Q: What surface of the target does this antibody cover?

A: The target is hydroxymyristoyl-ACP dehydratase from Rhodanobacteraceae. The antibody Fv covers a largely hydrophobic patch where a helix meets neighbouring strands and a loop rich in histidine and proline.

Q: Here is the target: MNPVHAFTIDAGHPAFAGHFPGHPIAPGVLLLQHVADALRAVAGERMTGVPEAKFIQPLLPGESASVTLAGGEGRWKFTVARGSDVLVRGSVTGSAA

And here is the starting design: VH: EVQLVQSGAEVKKPGSSVKVSCKASGYTFSDSAISWVRQAPGQGLEWMGVIYLTVGFTNYAQKFQGRVTITADESTSTAYMELSSLRSEDTAVYYCARLSTRTGLSLDYWGQGTLVTVSS VL: NFMLTQPHSVSESPGKTVTISCTRSSGSIGYNPVQWYQQRPGSAPTTVIYESNKRPSGVPDRFSGSIDSSSNSASLTISGLKTEDEADYYCQSGNMLFGIAVFGGGTKLTVL

The two are predicted to dock like this:
């Protein structure tokens, strides 16, 4: 299964307001929120936990990324990528929404 | 009025475990994150870990990895911190504190603290 | 992994200005917001500065925060020093990517 959930974090997003001008990055938890959104959109599941998350590279303001999910029935592997660059990978749990 | 109310002081023997509770009120608990911070007598603040309730994600300071477990019960708006294999140097006041989503890493409301004494 | 280094203690007379430094050992202090907490004996900490230079409601404007990128440090400045400012002060920053927080070692402010 190769579902893709594309998203962009606008450079004006409030998550960047806590950083000084220069090189703010998206908080890792915000990326996990997009994984939760993807799980709901693709499978109708509410994300209930994150057993594993490996944060590899940051997502910068205005950049686009996509979520890929593999698995089913409450147990999913995920990847957050900017093109071919993996930003986060891991696993999540879900339940029927 | 945001409040974080912690469980009472505990006296523990070395090698045992302690579980401290932190009951939240005055805001939507499930939309938040809770950090745990400890302070040994006469010492500074030491971050232990965090639970992000919106995504069910936990992270721990490397020093406590393998000994600390942070959990939450959304139905009672209560966070928990359990520290295992206690030693005398774990004697400290343990605080829970809420992360402000508006400020990123800021701890905007603190519990009153729970003294845990580890002695033979 | 990084550390935040603060002076162990500072002292100054009432009415004067004191500055407490907080130096980050690795990674940029400018990309990870700095908070400052005041702690009086027997009490939980309270926030006096968040997001490096902002004050919560109720904190007097004589408390200010700043960043110096060239020294990779933050500063808490207290002007018009009052005896009630005598407390321990902690800086705190973190890693926004991982959701990790780190405290400085703390500074005891004595008002003589």

How are the swaps judged?

A: Every structure and outcome here is computed, and none is measured in an experiment. Each trial is compared with the best design so far, the reference. Binder residues carry H: for heavy or L: for light, numbered sequentially along each chain; target residues have no prefix.

Q: Trial 1 swaps K to W at position L:54 and M to W at position L:96. What happens?

A: L:K54 only grazes A17, while L:M96 lies against I25 and P27 and shares a backbone hydrogen bond with G28. The pair is predicted to be very harmful. No reliable binding arrangement emerges. Tryptophan may crowd the methionine's site, but neither swap is isolated.

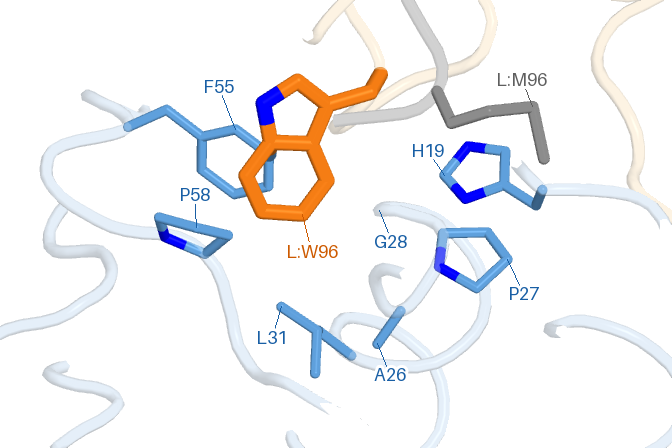
M to W at position L:96 near P27, G28 and F55, with the old side chain gray, the new one orange and target residues blue. Each close-up shows one of several predicted models, with close polar atoms joined by dashes; only those that persist from model to model count as bonds in the text.

Q: What about trial 2, Y to G at position L:31?

A: L:Y31 rests on H23 and hydrogen-bonds to it. The variant is expected to be a much weaker binder. Its placement becomes uncertain, suggesting that this particular reference depends on the tyrosine.

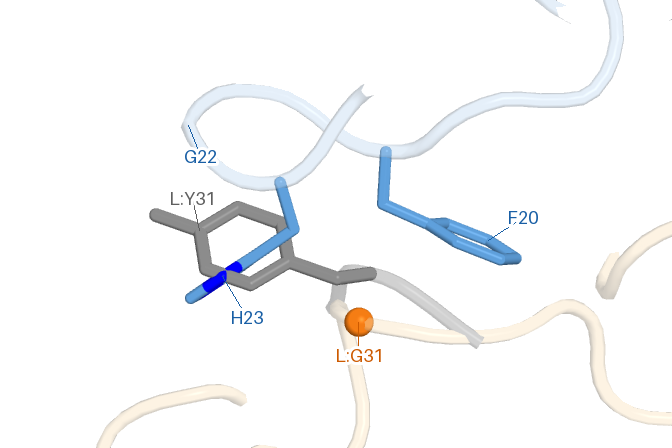
Y to G at position L:31, beside F20, G22 and H23.

Q: Trial 3 combines Y to R at position H:52 with S to Q at position L:52. How does it fare?

A: H:Y52 covers V29, and L:S52 has no consistent partner. These swaps are predicted to be very harmful, leaving no trustworthy complex. A charged arginine plausibly suits valine poorly, though the glutamine may contribute.

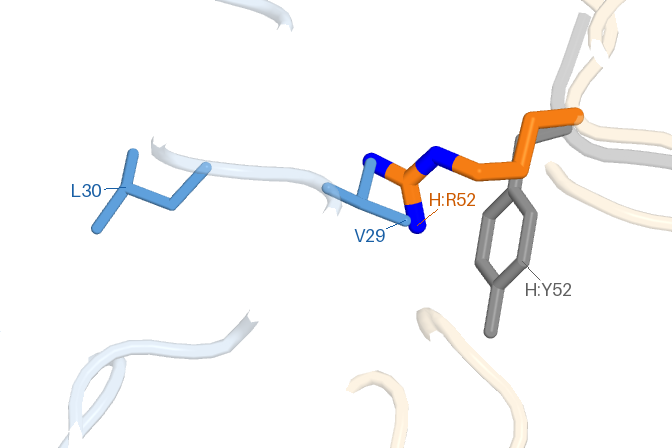
Y to R at position H:52, overlaid on the reference's pose near V29 and L30.

Q: And trial 4, G to Y at position H:104?

A: H:G104 makes no lasting target contact. A much weaker binder is expected. There is no dependable structure to explain why; perhaps the loop lacks room for a ring.

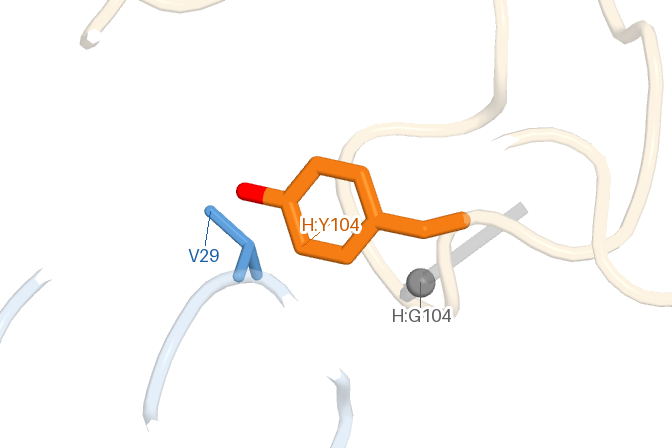
G to Y at position H:104, near V29.

Q: Trial 5 swaps V to H at position H:55, G to Y at position H:56 and G to I at position L:30. What follows?

A: H:V55 nestles against L32, Q33 and M47, H:G56 has a backbone hydrogen bond with V50, and L:G30 brushes F20. The combination is predicted to be very harmful. The binder finds no convincing position, possibly because histidine is too large and polar for the valine's site.

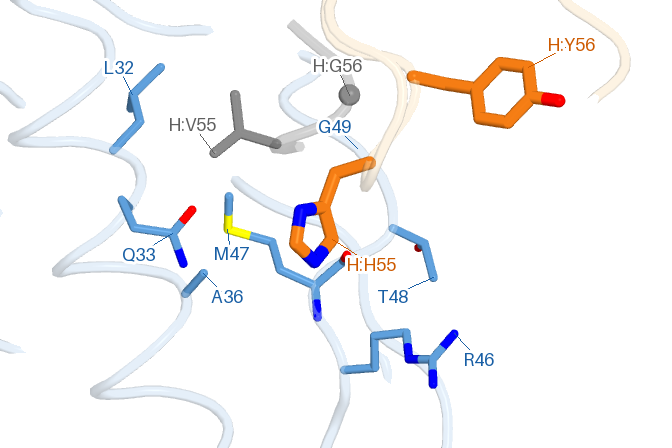
V to H at position H:55 and G to Y at position H:56, overlaid on the reference's pose near L32, Q33 and M47.

Q: What does trial 6, L to F at position L:97, do?

A: L:L97 leans on F55. This variant is expected to be a much stronger binder and becomes the reference. L:F97 contacts G28, F55, I56, Q57, P58 and V88, and forms a backbone hydrogen bond with G28. Elsewhere, L:E51 meets A17 and L:S52 hydrogen-bonds to the G18 backbone. The flat, nonpolar ring probably fills a pocket that leucine only partly occupies.

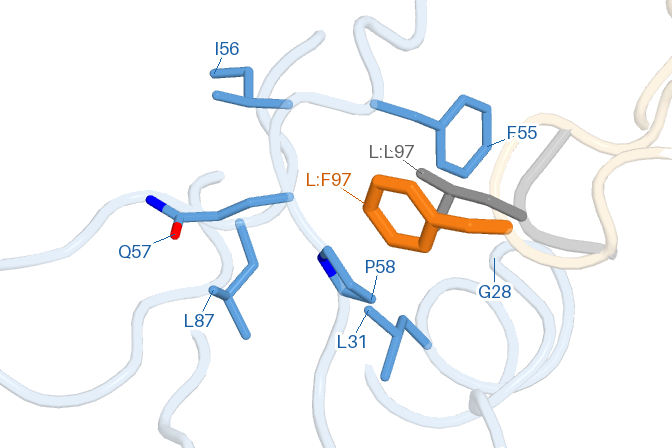
L to F at position L:97, among G28, F55, Q57 and P58.

Q: Trial 7 pairs G to R at position H:56 with F to I at position L:97. What is the result?

A: H:G56 bonds to the V50 backbone, and L:F97 occupies its pocket. The pair is predicted to be harmful. H:R56 touches T48, L:I97 meets I25, F55 and P58 without the G28 bond, and H:F57 loses V29. Poorer pocket filling is a likely contributor.

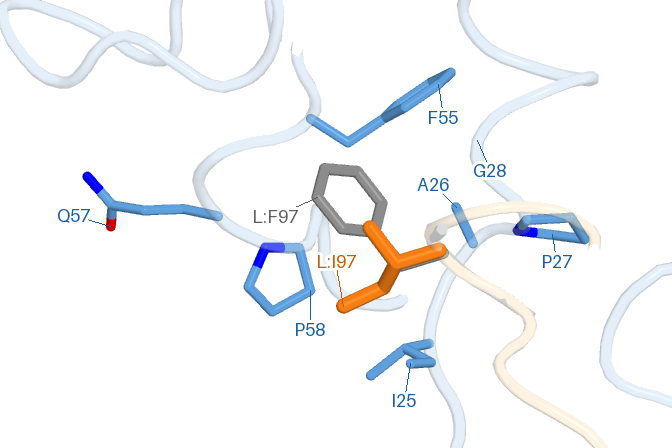
F to I at position L:97, near I25, F55 and P58.

Q: How about trial 8, Y to V at position H:52?

A: H:Y52 still sits on V29. This swap is predicted to be very harmful, with no well-defined complex. Hydrophobicity alone seems insufficient; tyrosine's reach or shape probably matters.

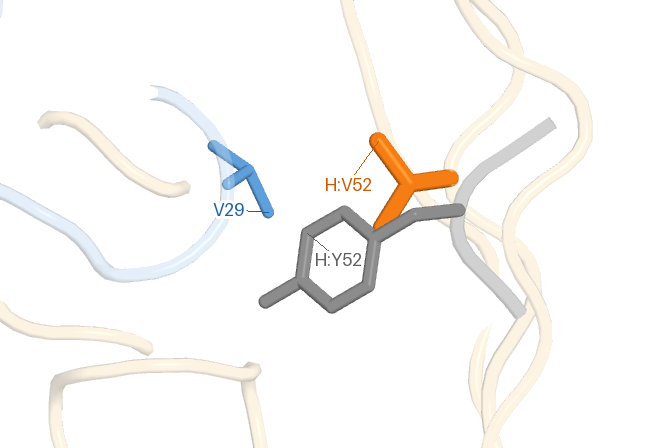
Y to V at position H:52, beside V29.

Q: Trial 9 swaps T to A at position H:103 and F to V at position L:97. How does that compare?

A: H:T103 lies across P27, V29 and L30, while L:F97 fills the pocket by F55. Expect a much weaker binder. The prediction settles on no clear arrangement, plausibly because both smaller side chains give up packing.

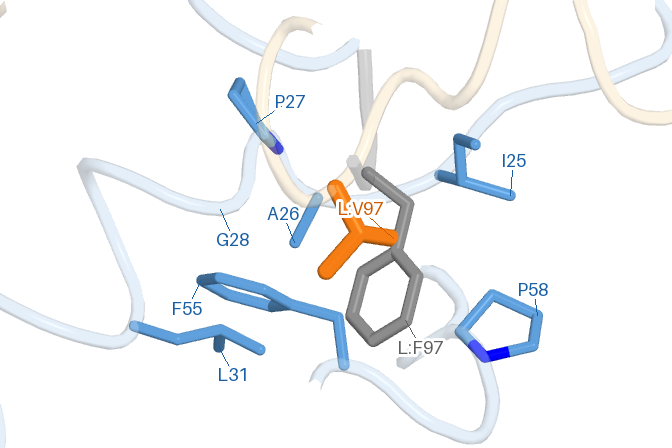
F to V at position L:97, near G28, F55 and P58.

Q: What comes of trial 10: Y to W at position L:31, E to H at position L:51 and M to Q at position L:96?

A: L:Y31 touches H23 and bonds through its backbone to H19. L:E51 contacts A17 and G18, and L:M96 holds P27 and G28. Together the swaps are predicted to be harmful. L:W31 meets H23 and I25, and L:Q96 keeps P27 but bonds to the backbone of I25 instead of G28. L:H51 hardly reaches A17, L:P33 loses G18, and L:I67 loses F20, suggesting a looser fit along this loop.

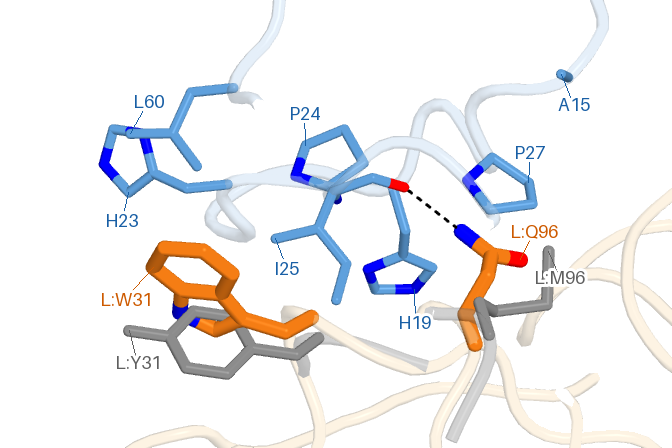
M to Q at position L:96 and Y to W at position L:31, near H23, I25 and P27.

Q: Trial 11 combines G to S at position L:30 with Y to G at position L:31. What happens?

A: L:G30 shares a backbone hydrogen bond with F20, and L:Y31 engages H19 and H23. The pair is predicted to be helpful, and both swaps enter the reference. The backbone bonds survive, the H23 contact goes, and L:S30 adds packing against F20. The contrast with trial 2 could reflect the serine, or L:F97 making the tyrosine dispensable.

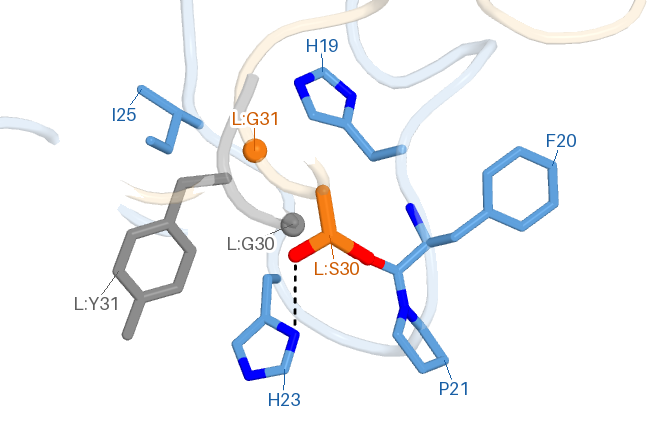
G to S at position L:30 and Y to G at position L:31, beside H19, F20 and H23.

Q: And trial 12, F to Y at position L:97?

A: L:F97 sits among G28, F55, P58 and V88. Tyrosine is predicted to be very harmful, leaving the binder's position unresolved. It adds only a hydroxyl, so the pocket is probably too tight or too nonpolar for that group.

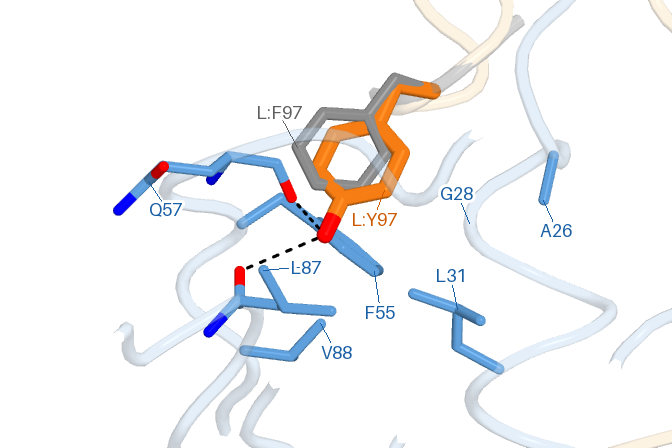
F to Y at position L:97, near F55, L87 and V88.

Q: What about trial 13, F to L at position L:97?

A: The same pocket contacts and G28 bond are at stake. The leucine variant is expected to be a much weaker binder. No credible complex forms, which fits trial 6 in suggesting that the ring matters.

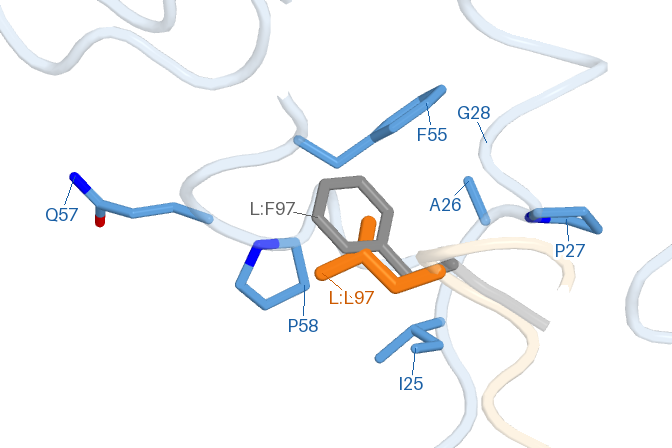
F to L at position L:97, near G28, F55 and P58.

Q: Trial 14 swaps Y to W at position H:52 and S to G at position L:30. How does it fare?

A: H:Y52 contacts V29, and L:S30 both touches and bonds to F20. The combination is predicted to be very harmful. H:W52 keeps V29, but the L:G30 backbone bonds to G22 instead, and H:T103 loses P27, V29 and L30. The larger ring may displace that threonine.

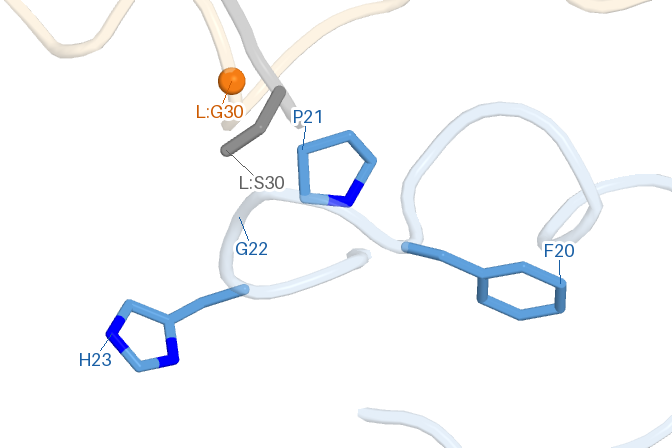
S to G at position L:30, beside F20 and G22.

Q: Trial 15 has G to V at position H:56, G to P at position H:104 and S to G at position L:30. What follows?

A: H:G56 skims T48, G49 and V50, H:G104 has no regular partner, and L:S30 holds F20. A much weaker binder is expected. H:V56 meets T48 and G49, H:P104 meets P27, and L:G30 only brushes the F20 loop. L:P33 gains F20 and L:M96 gains I25, yet H:T103 loses P27, V29 and L30, perhaps because proline reshapes its loop.

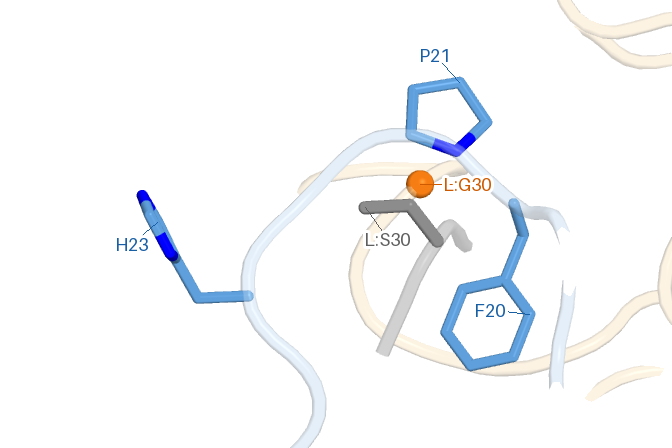
S to G at position L:30, near F20, P21 and H23.

Q: What comes of trial 16: G to I at position H:56, G to P at position L:31 and N to P at position L:53?

A: H:G56 lightly touches T48 through V50, the L:G31 backbone bonds to H19, and L:N53 grazes F20. These swaps are predicted to be harmful. H:I56 reaches T48 and L:M96 gains I25, but L:P31 lacks the H19 bond, L:P53 has no stable contact, and H:F57 loses V29. The prolines may restrict useful backbone shapes.

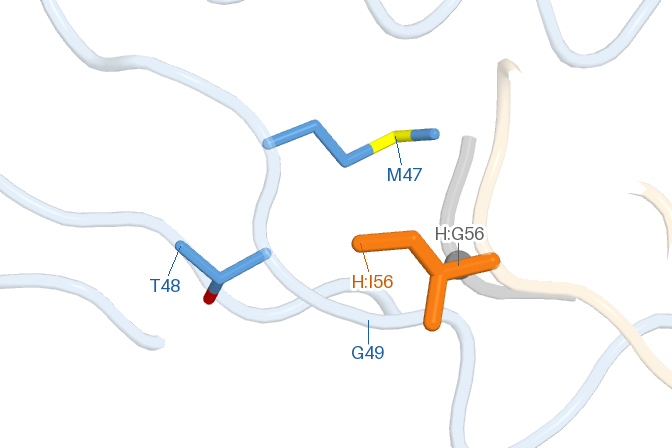
G to I at position H:56, beside M47, T48 and G49.

Q: Trial 17 has G to W at position H:56, S to G at position L:30 and F to H at position L:98. How does that compare?

A: H:G56 skims T48 through V50, L:S30 holds F20, and L:F98 rests on F55. The variant is expected to be a stronger binder, so all three swaps join the reference. H:W56 lies on T48, L:G30 retains the F20 backbone bond, and L:H98 keeps F55. Tryptophan's broad face may help, but weaker-ranked variants also reach T48, so the contacts leave the gain unexplained.

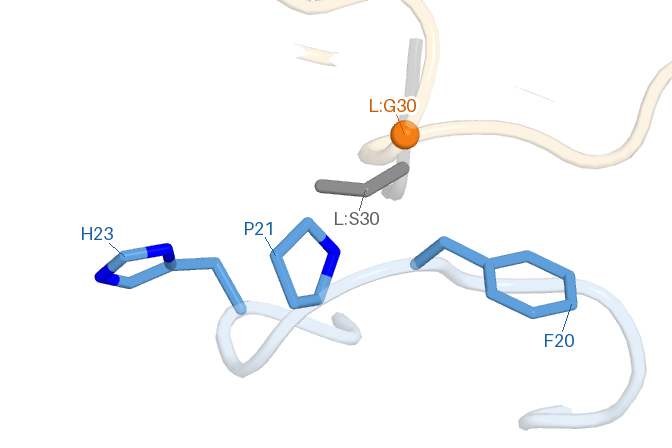
S to G at position L:30, alongside F20, P21 and H23.

Q: Trial 18 swaps F to T at position H:57, E to Q at position L:51 and N to Q at position L:53. What happens?

A: H:F57 spans V29, L32, V50 and F55, L:E51 touches A17, and L:N53 just reaches F20. The set is predicted to be very harmful. L:Q51 keeps A17 and bonds to the P14 backbone, L:Q53 presses on F20, and H:V55 gains V29. However, H:T57 keeps only L32, and H:T103 loses its packing. The lost hydrophobic coverage probably outweighs the additions.

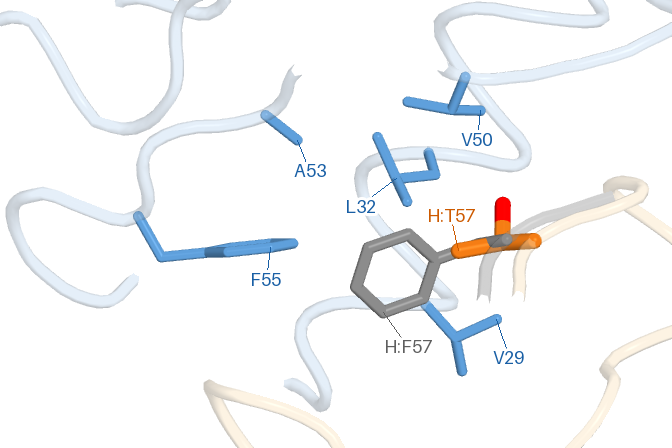
F to T at position H:57, among V29, L32, V50 and F55.

Q: Which design comes out best overall?

A: The trial 17 design, which is expected to be a much stronger binder than the start and has a confidently predicted interface. It differs by carrying H:W56, L:G31, L:F97 and L:H98.

Its sequence is: VH: EVQLVQSGAEVKKPGSSVKVSCKASGYTFSDSAISWVRQAPGQGLEWMGVIYLTVWFTNYAQKFQGRVTITADESTSTAYMELSSLRSEDTAVYYCARLSTRTGLSLDYWGQGTLVTVSS VL: NFMLTQPHSVSESPGKTVTISCTRSSGSIGGNPVQWYQQRPGSAPTTVIYESNKRPSGVPDRFSGSIDSSSNSASLTISGLKTEDEADYYCQSGNMFHGIAVFGGGTKLTVL

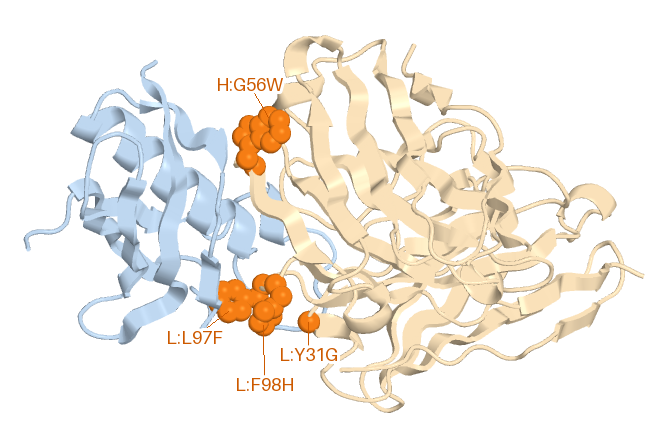
The final complex, with the target pale blue, the binder pale orange and side chains differing from the start as orange spheres.

Q: So what does this target want from a binder?

A: The predictions most clearly favor phenylalanine at L:97, in the pocket beside F55, and tyrosine at H:52, against V29. Combined swaps also point to nonpolar packing from H:V55, H:F57 and L:M96, and to keeping H:T103 against P27, V29 and L30. Backbone hydrogen bonds link L:96 and L:97 to G28, and L:30 and L:31 to F20 and H19, where small residues serve in designs carrying L:F97. H:W56 and L:H98 are supported only as part of a group.

The predictions disfavor aliphatic residues or tyrosine at L:97, replacing H:Y52 or H:G104, and combinations that put new prolines in the binding loops. They favor preserving the hydrophobic centre over adding contacts at its edge.